# Shaping a minibinder against a Nostoc TOBE domain-containing protein

Our target is a TOBE domain-containing protein from Nostoc.

Target sequence: MNFISVTVSAVNDSGATVRLPGDATVMIPVKPKTLSVWDRATLGIRPKHLRLDRNNPSVNGEVLVVERLGKETYLYIKIAGGETIVVQTDGDNPARIHDYVPIYINGELCHLFDQKGEVIPKLMVIT

Starting binder sequence: QSSDLSAEAEEDLQELQRRFERLARRRRQLAAEFRSGRNGSSRSDELRRQLVSLLEEIARERRRQARYLRRALQ

Every complex structure here is a prediction, and every effect on binding is computed from those structures rather than measured.

## 1. L5N and R71E

We begin with a substitution on each binder helix. L5N replaces a leucine nestled against the target's H111, F113 and V119. R71E reverses the charge of an arginine that pairs with target E118 and hydrogen-bonds to the backbone of K116 and G117.

Computed binding goes down sharply, and the mutant cannot be placed reliably. Lost hydrophobic packing and repulsion from E118 could both contribute. The starting design remains the current lead.

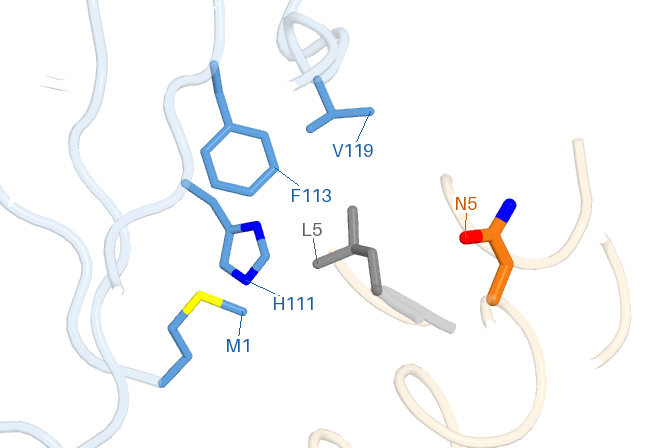
L5N, with the mutant laid onto the earlier pose, showing the old side chain in gray, the new in orange, and target M1, H111, F113 and V119 in blue. The close-ups each come from a single predicted structure, whose polar contacts are dashed; a bond that most other predictions lack is treated as absent in the text.

## 2. A9L and R64W

A9L enlarges an alanine that has no consistent target contact, while R64W replaces an arginine lying against target F3.

This mutant is a better predicted binder and becomes the current lead, carrying both substitutions forward. Binder L9 reaches target M1, whereas W64 finds no stable partner in this model. Binder R19 also gains a hydrogen bond to target Y76, though binder E61 lets go of M1 and F3. Covering the hydrophobic methionine is a plausible benefit, but we cannot credit either substitution alone.

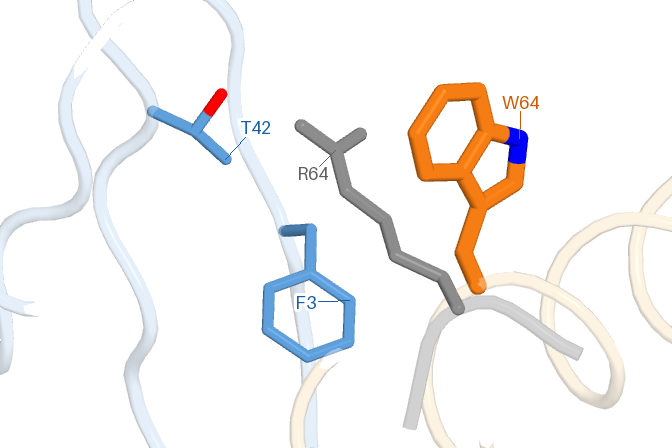
R64W on the binder, with target F3 and T42.

## 3. E57Q

E57Q removes a negative charge from the binder's second helix, where the glutamate only grazes target T84.

The substitution is computed to be favorable and joins the current lead. Q57 hydrogen-bonds to the backbone of T84, perhaps because an amide can donate a hydrogen bond where a carboxylate can only accept. Binder E61 regains its packing against target F3, while binder L51 and Y68 loosen from target V65 and F113, respectively.

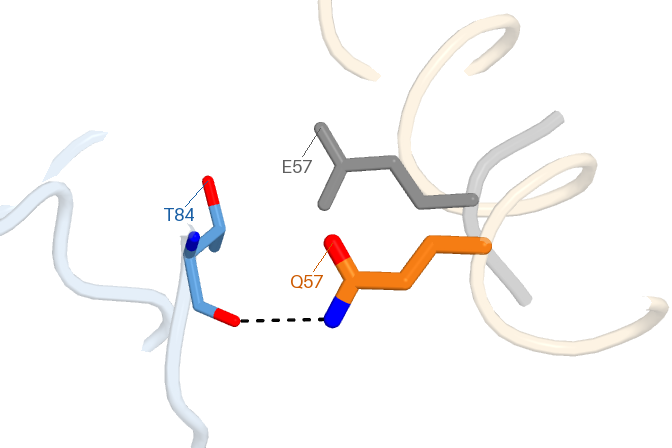
E57Q beside target T84.

## 4. R19E and R60Q

R19E reverses the charge of an arginine that lies against target Y76 and hydrogen-bonds to it. R60Q changes a residue with no lasting target contact.

The pair is expected to hurt badly, and we leave it behind. No dependable binding mode emerges. The likelier culprit is R19E, which shortens the side chain at Y76 and brings negative charge toward target E67.

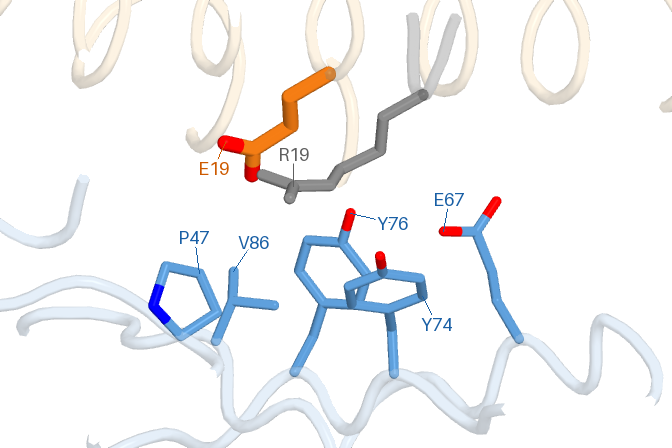
R19E amid target P47, E67, Y74, Y76 and V86.

## 5. E8Q and R60Q

Here R60Q, at that same noncontacting position, comes with E8Q. Binder E8 rests against target R46 and H111 and hydrogen-bonds to the histidine.

This mutant is predicted to bind more weakly than the current lead. Q8 only brushes those partners, Q60 stays uninvolved, and binder L5, L9 and D12 all give up contacts. A negative charge beside target R46 may help seat this end of the helix, although the pairing leaves that unproven.

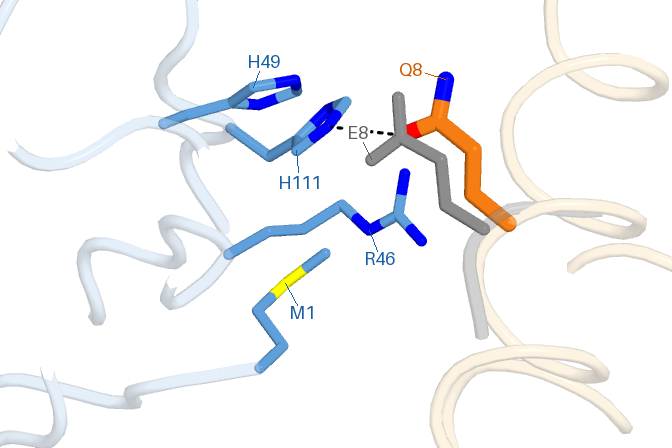
E8Q near target M1, R46, H49 and H111.

## 6. S44D and Y68F

S44D adds a charge at a position that does not engage the target. Y68F takes the hydroxyl off a tyrosine that lightly touches target F113, G117 and V119.

Computed binding goes down, so neither is kept. F68 settles against F113 and D44 finds no partner, while binder Q65 loses its hydrogen bond to the backbone of target M1. Closer packing at position 68 may come at a neighbor's expense.

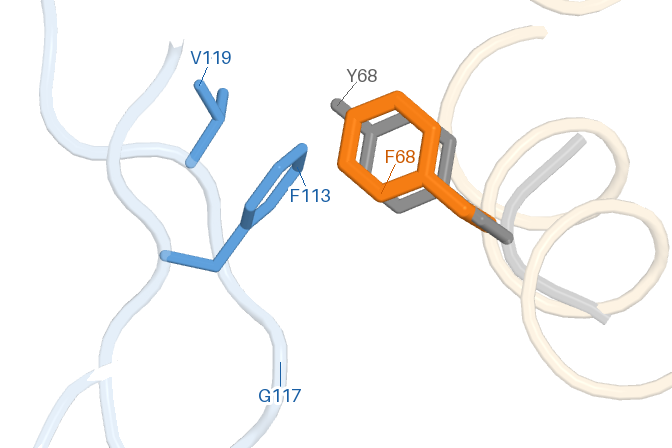
Y68F alongside target F113, G117 and V119.

## 7. L16M

Now consider L16M, which exchanges one hydrophobic side chain for another where the binder just skims target M1.

Predicted binding is essentially unchanged, and the current lead stays. M16 is as peripheral as the leucine. Binder E15 trades its hydrogen bond with target Y74 for a salt bridge with target R46, and binder R19 loses packing on target Y76. Such changes may roughly cancel.

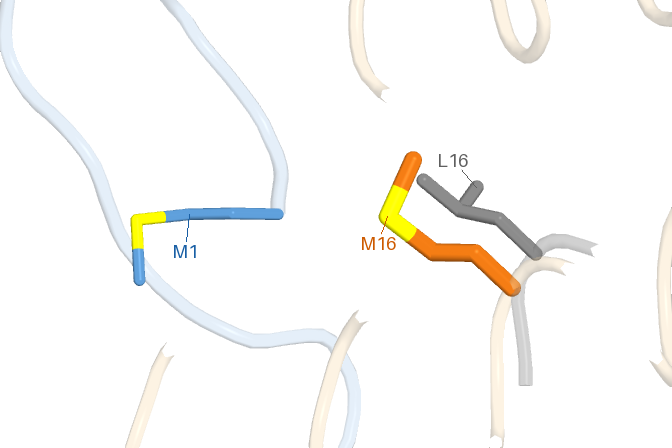
L16M next to target M1.

## 8. Q65Y

Q65Y puts an aromatic ring in place of a glutamine that hydrogen-bonds to the backbone of target M1 and leans on target F3.

The result is a poorer predicted binder. Y65 preserves both interactions, but on the other helix binder D12 loses its hydrogen bond and packing with M1. The bulkier ring may disturb how the two helices share that target residue.

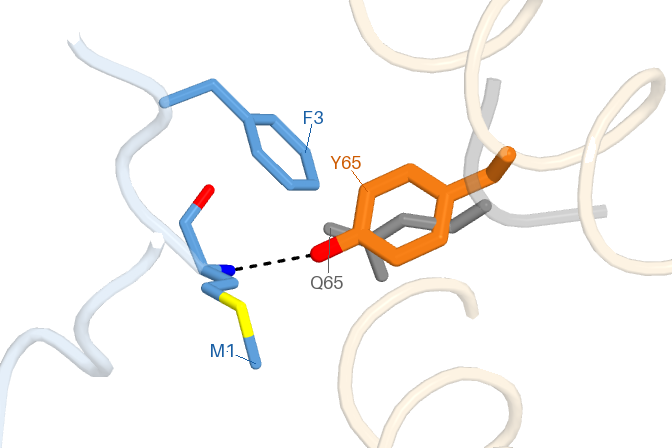
Q65Y with target M1 and F3.

## 9. Q1S and D4A

Q1S and D4A trim two side chains at the binder's amino terminus, neither in regular contact with the target.

Computed binding holds about level, and we keep the current lead. The replacements make no lasting contacts either, which suggests that these positions contribute little to the interface.

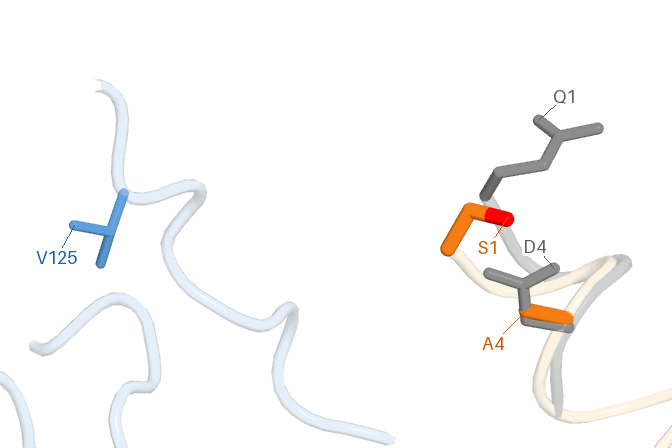
Q1S and D4A, shown with target V125.

## 10. R26L

R26L replaces an arginine on the first helix that hydrogen-bonds to the backbone of target V66.

This substitution is computed to be strongly unfavorable, and the binder's placement becomes uncertain. A leucine side chain cannot donate a hydrogen bond, so we may be removing an anchor for this end of the helix.

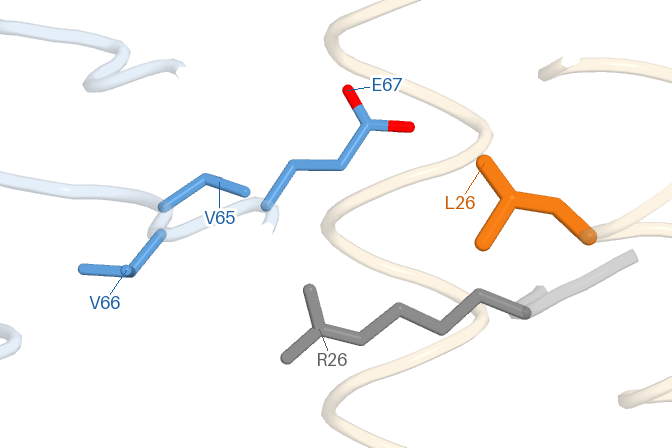
R26L near target V65, V66 and E67.

## 11. L23S and E46K

L23S puts a small polar residue where leucine sits against target E67 and Y76. E46K reverses the charge of a binder glutamate in glancing contact with target H98.

The mutant is a much poorer predicted binder, with no trustworthy docked arrangement. Losing hydrophobic cover over Y76 seems the simpler explanation, but E46K may contribute too.

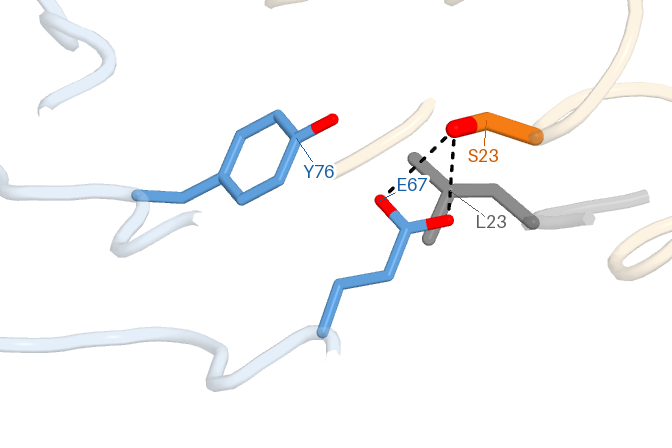
L23S beside target E67 and Y76.

## 12. L9F and R71K

L9F enlarges the leucine that touches target M1. R71K substitutes lysine for the arginine paired with target E118.

Predicted binding stays about the same, so neither is adopted. F9 reaches target F3 and F113 as well as M1, and K71 preserves the salt bridge. Binder W64 picks up target T42, while binder Q50 leaves target L64. Both positions seem tolerant when their chemical character is retained, yet the added packing brings no net gain.

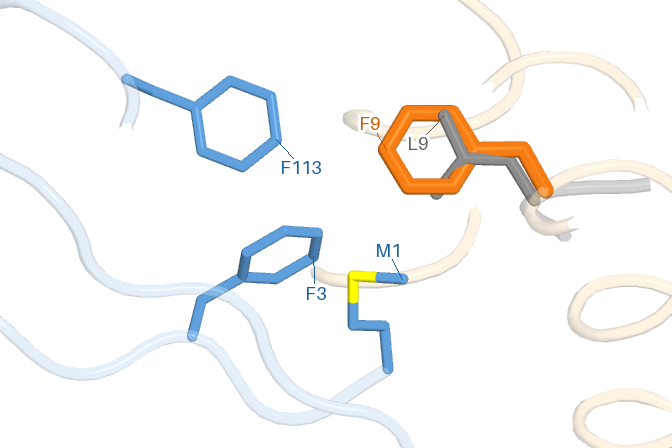
L9F among target M1, F3 and F113.

## 13. L54A and R71F

L54A shortens a leucine seated among target V65, Y76 and T84. R71F removes the positive charge that meets target E118.

Together they are expected to hurt greatly. A54 retains only Y76, while F71 lies against target K116 and G117 without a salt bridge. Binder Y68 gains packing, but binder E61, W64 and Q65 lose contacts. An underfilled hydrophobic patch and the missing charge pair are both plausible causes.

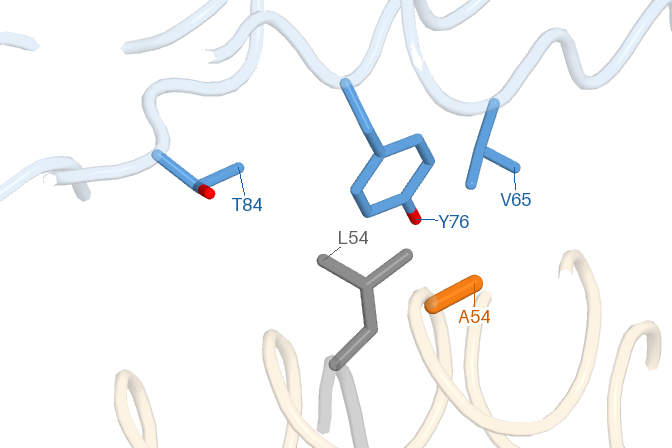
L54A facing target V65, Y76 and T84.

## 14. L23G and Y68I

L23G removes the side chain resting on target E67 and Y76. Y68I replaces the tyrosine that skirts target F113, G117 and V119.

Computed binding goes down steeply. The binder shifts, with G23 making no consistent contact and I68 meeting target F3. Binder Q50, L54 and E61 all lose packing. As with serine, position 23 may be too small to cover Y76, and glycine also tends to destabilize helices. We cannot separate out the effect of Y68I.

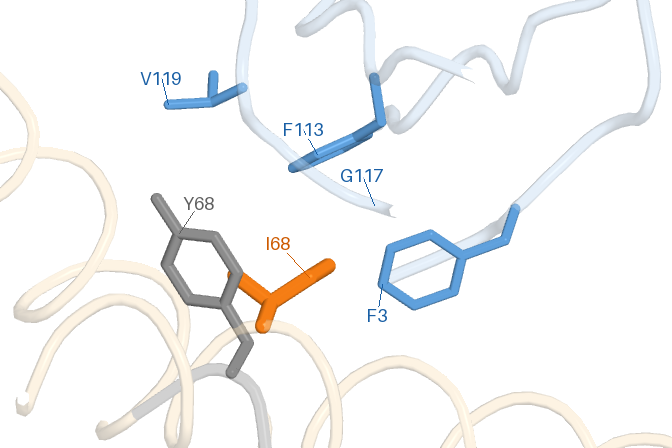
Y68I with target F3, F113, G117 and V119.

## 15. Y68F

Here is Y68F by itself, again replacing the tyrosine loosely associated with target F113, G117 and V119.

The mutant is predicted to bind far more weakly. F68 presses against target F3, T42, F113 and G117, yet binder Q50, E61 and W64 lose packing on target L64, F3 and F113, respectively. Drawing this ring inward may unsettle the rest of the helix. The contacts do not clearly explain why the penalty is smaller alongside S44D.

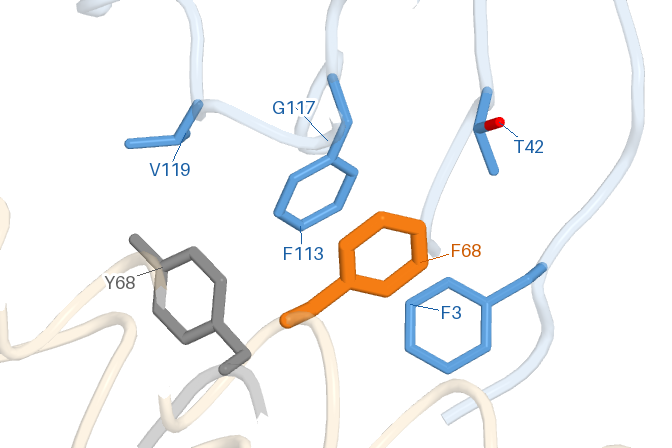
Y68F among target F3, T42, F113, G117 and V119.

## 16. S53V

S53V introduces a branched hydrophobic side chain on the second helix, where serine has no persistent target contact.

The change is computed to be highly unfavorable. V53 meets target Y76, and the binder repositions. Although new contacts form, binder R19 and L23 lose their packing on Y76, and binder R26 loses its bond to the target V66 backbone. Valine may be competing for a surface that the first helix already covers.

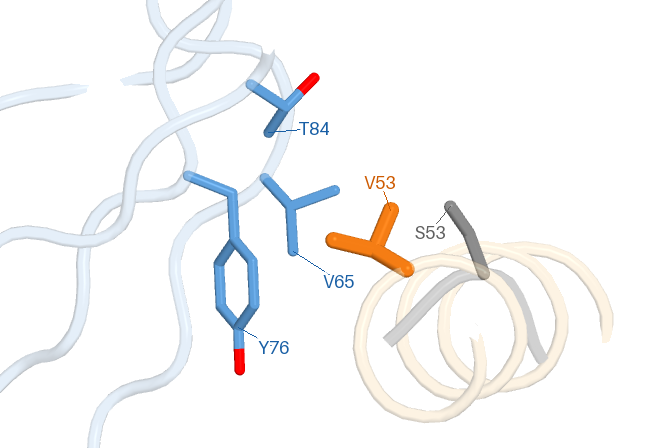
S53V near target V65, Y76 and T84, with the old binder laid onto the new pose.

## 17. E8K and R26Y

E8K reverses the charge that sits against target R46 and H111. R26Y replaces the arginine bonded to the backbone of target V66.

We get a far poorer predicted binder, whose position on the target is unresolved. Lysine could be repelled by R46, and tyrosine is unlikely to reproduce arginine's hydrogen-bond geometry. Either might account for the drop.

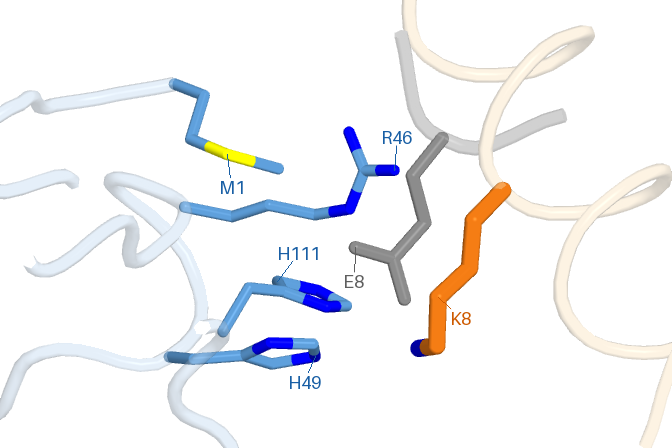
E8K with target M1, R46, H49 and H111.

## 18. R26I

R26I places isoleucine at that same binder position, where arginine reaches the target V66 backbone.

Computed binding falls a long way. I26 contacts target E67 in a shifted arrangement. Binder E8 and E15 gain salt bridges with target R46, but binder L5 leaves target H111, F113 and V119. Together with R26L, this suggests that the arginine helps align the whole helix.

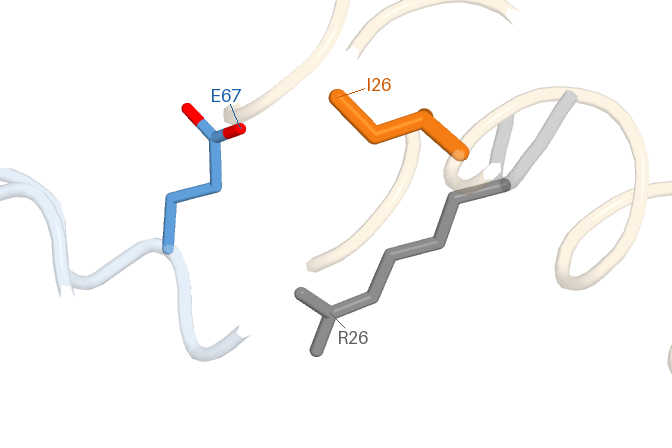
R26I beside target E67, with the old binder laid onto the new pose.

## 19. R22F

R22F replaces an arginine that forms a salt bridge with target E67 and lies along target L69.

This mutant is predicted to bind much more weakly. F22 packs against target V65 and E67, but the charge pair is gone. Binder L23 also loses E67, and binder R26 loses its backbone hydrogen bond. Aromatic packing apparently cannot replace this polar network.

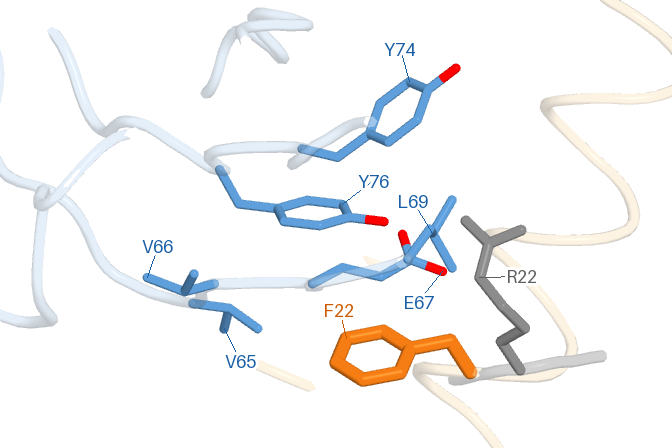
R22F amid target V65, V66, E67, L69, Y74 and Y76.

## What this target wants from a binder

The best design overall is mutant 3, which carries A9L, R64W and E57Q. It is predicted to bind more tightly than the starting design, with a confidently modelled interface in which binder W64 rests against target F3 and F113.

Final binder sequence: QSSDLSAELEEDLQELQRRFERLARRRRQLAAEFRSGRNGSSRSDELRRQLVSLLEQIARERRWQARYLRRALQ

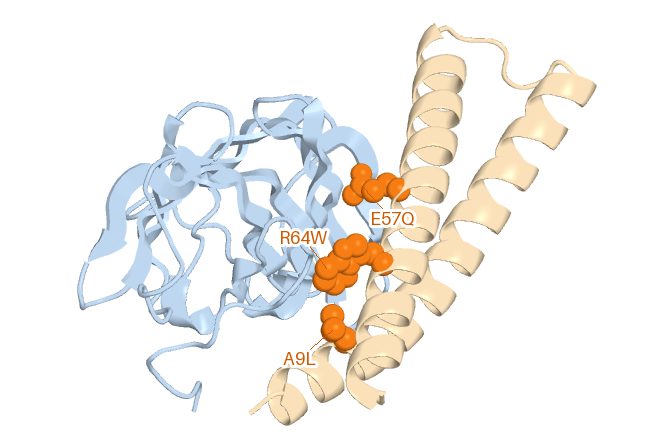
The final complex, with the target in pale blue, the binder in pale orange, and the A9L, E57Q and R64W side chains as orange spheres.

Early in the binder's first helix, the predictions favor hydrophobic residues beside acidic ones. Leucine at position 5 covers target H111, F113 and V119, and leucine or phenylalanine at 9 covers target M1. Acidic side chains at 8, 11 and 12 surround target R46.

Farther along, they favor arginines at binder positions 19, 22 and 26, meeting target Y76, E67 and the V66 backbone, respectively. Single substitutions make the case strongest at 22 and 26. Leucines at 23 and 54 supply hydrophobic packing around target Y76.

On the second helix, the models prefer glutamines at 57 and 65, bonded to the backbone of target T84 and M1. Tryptophan fits at 64, tyrosine is preferred at 68 despite its light contact, and either arginine or lysine at 71 pairs with target E118.

The predictions argue against reversing the interface charges or shrinking its leucines, though that evidence comes from paired substitutions. They also disfavor hydrophobic replacements at binder positions 22 and 26, valine at 53, tyrosine at 65 and phenylalanine at 68. Above all, they discourage gaining local packing at the cost of contacts that hold the two helices in place on the target.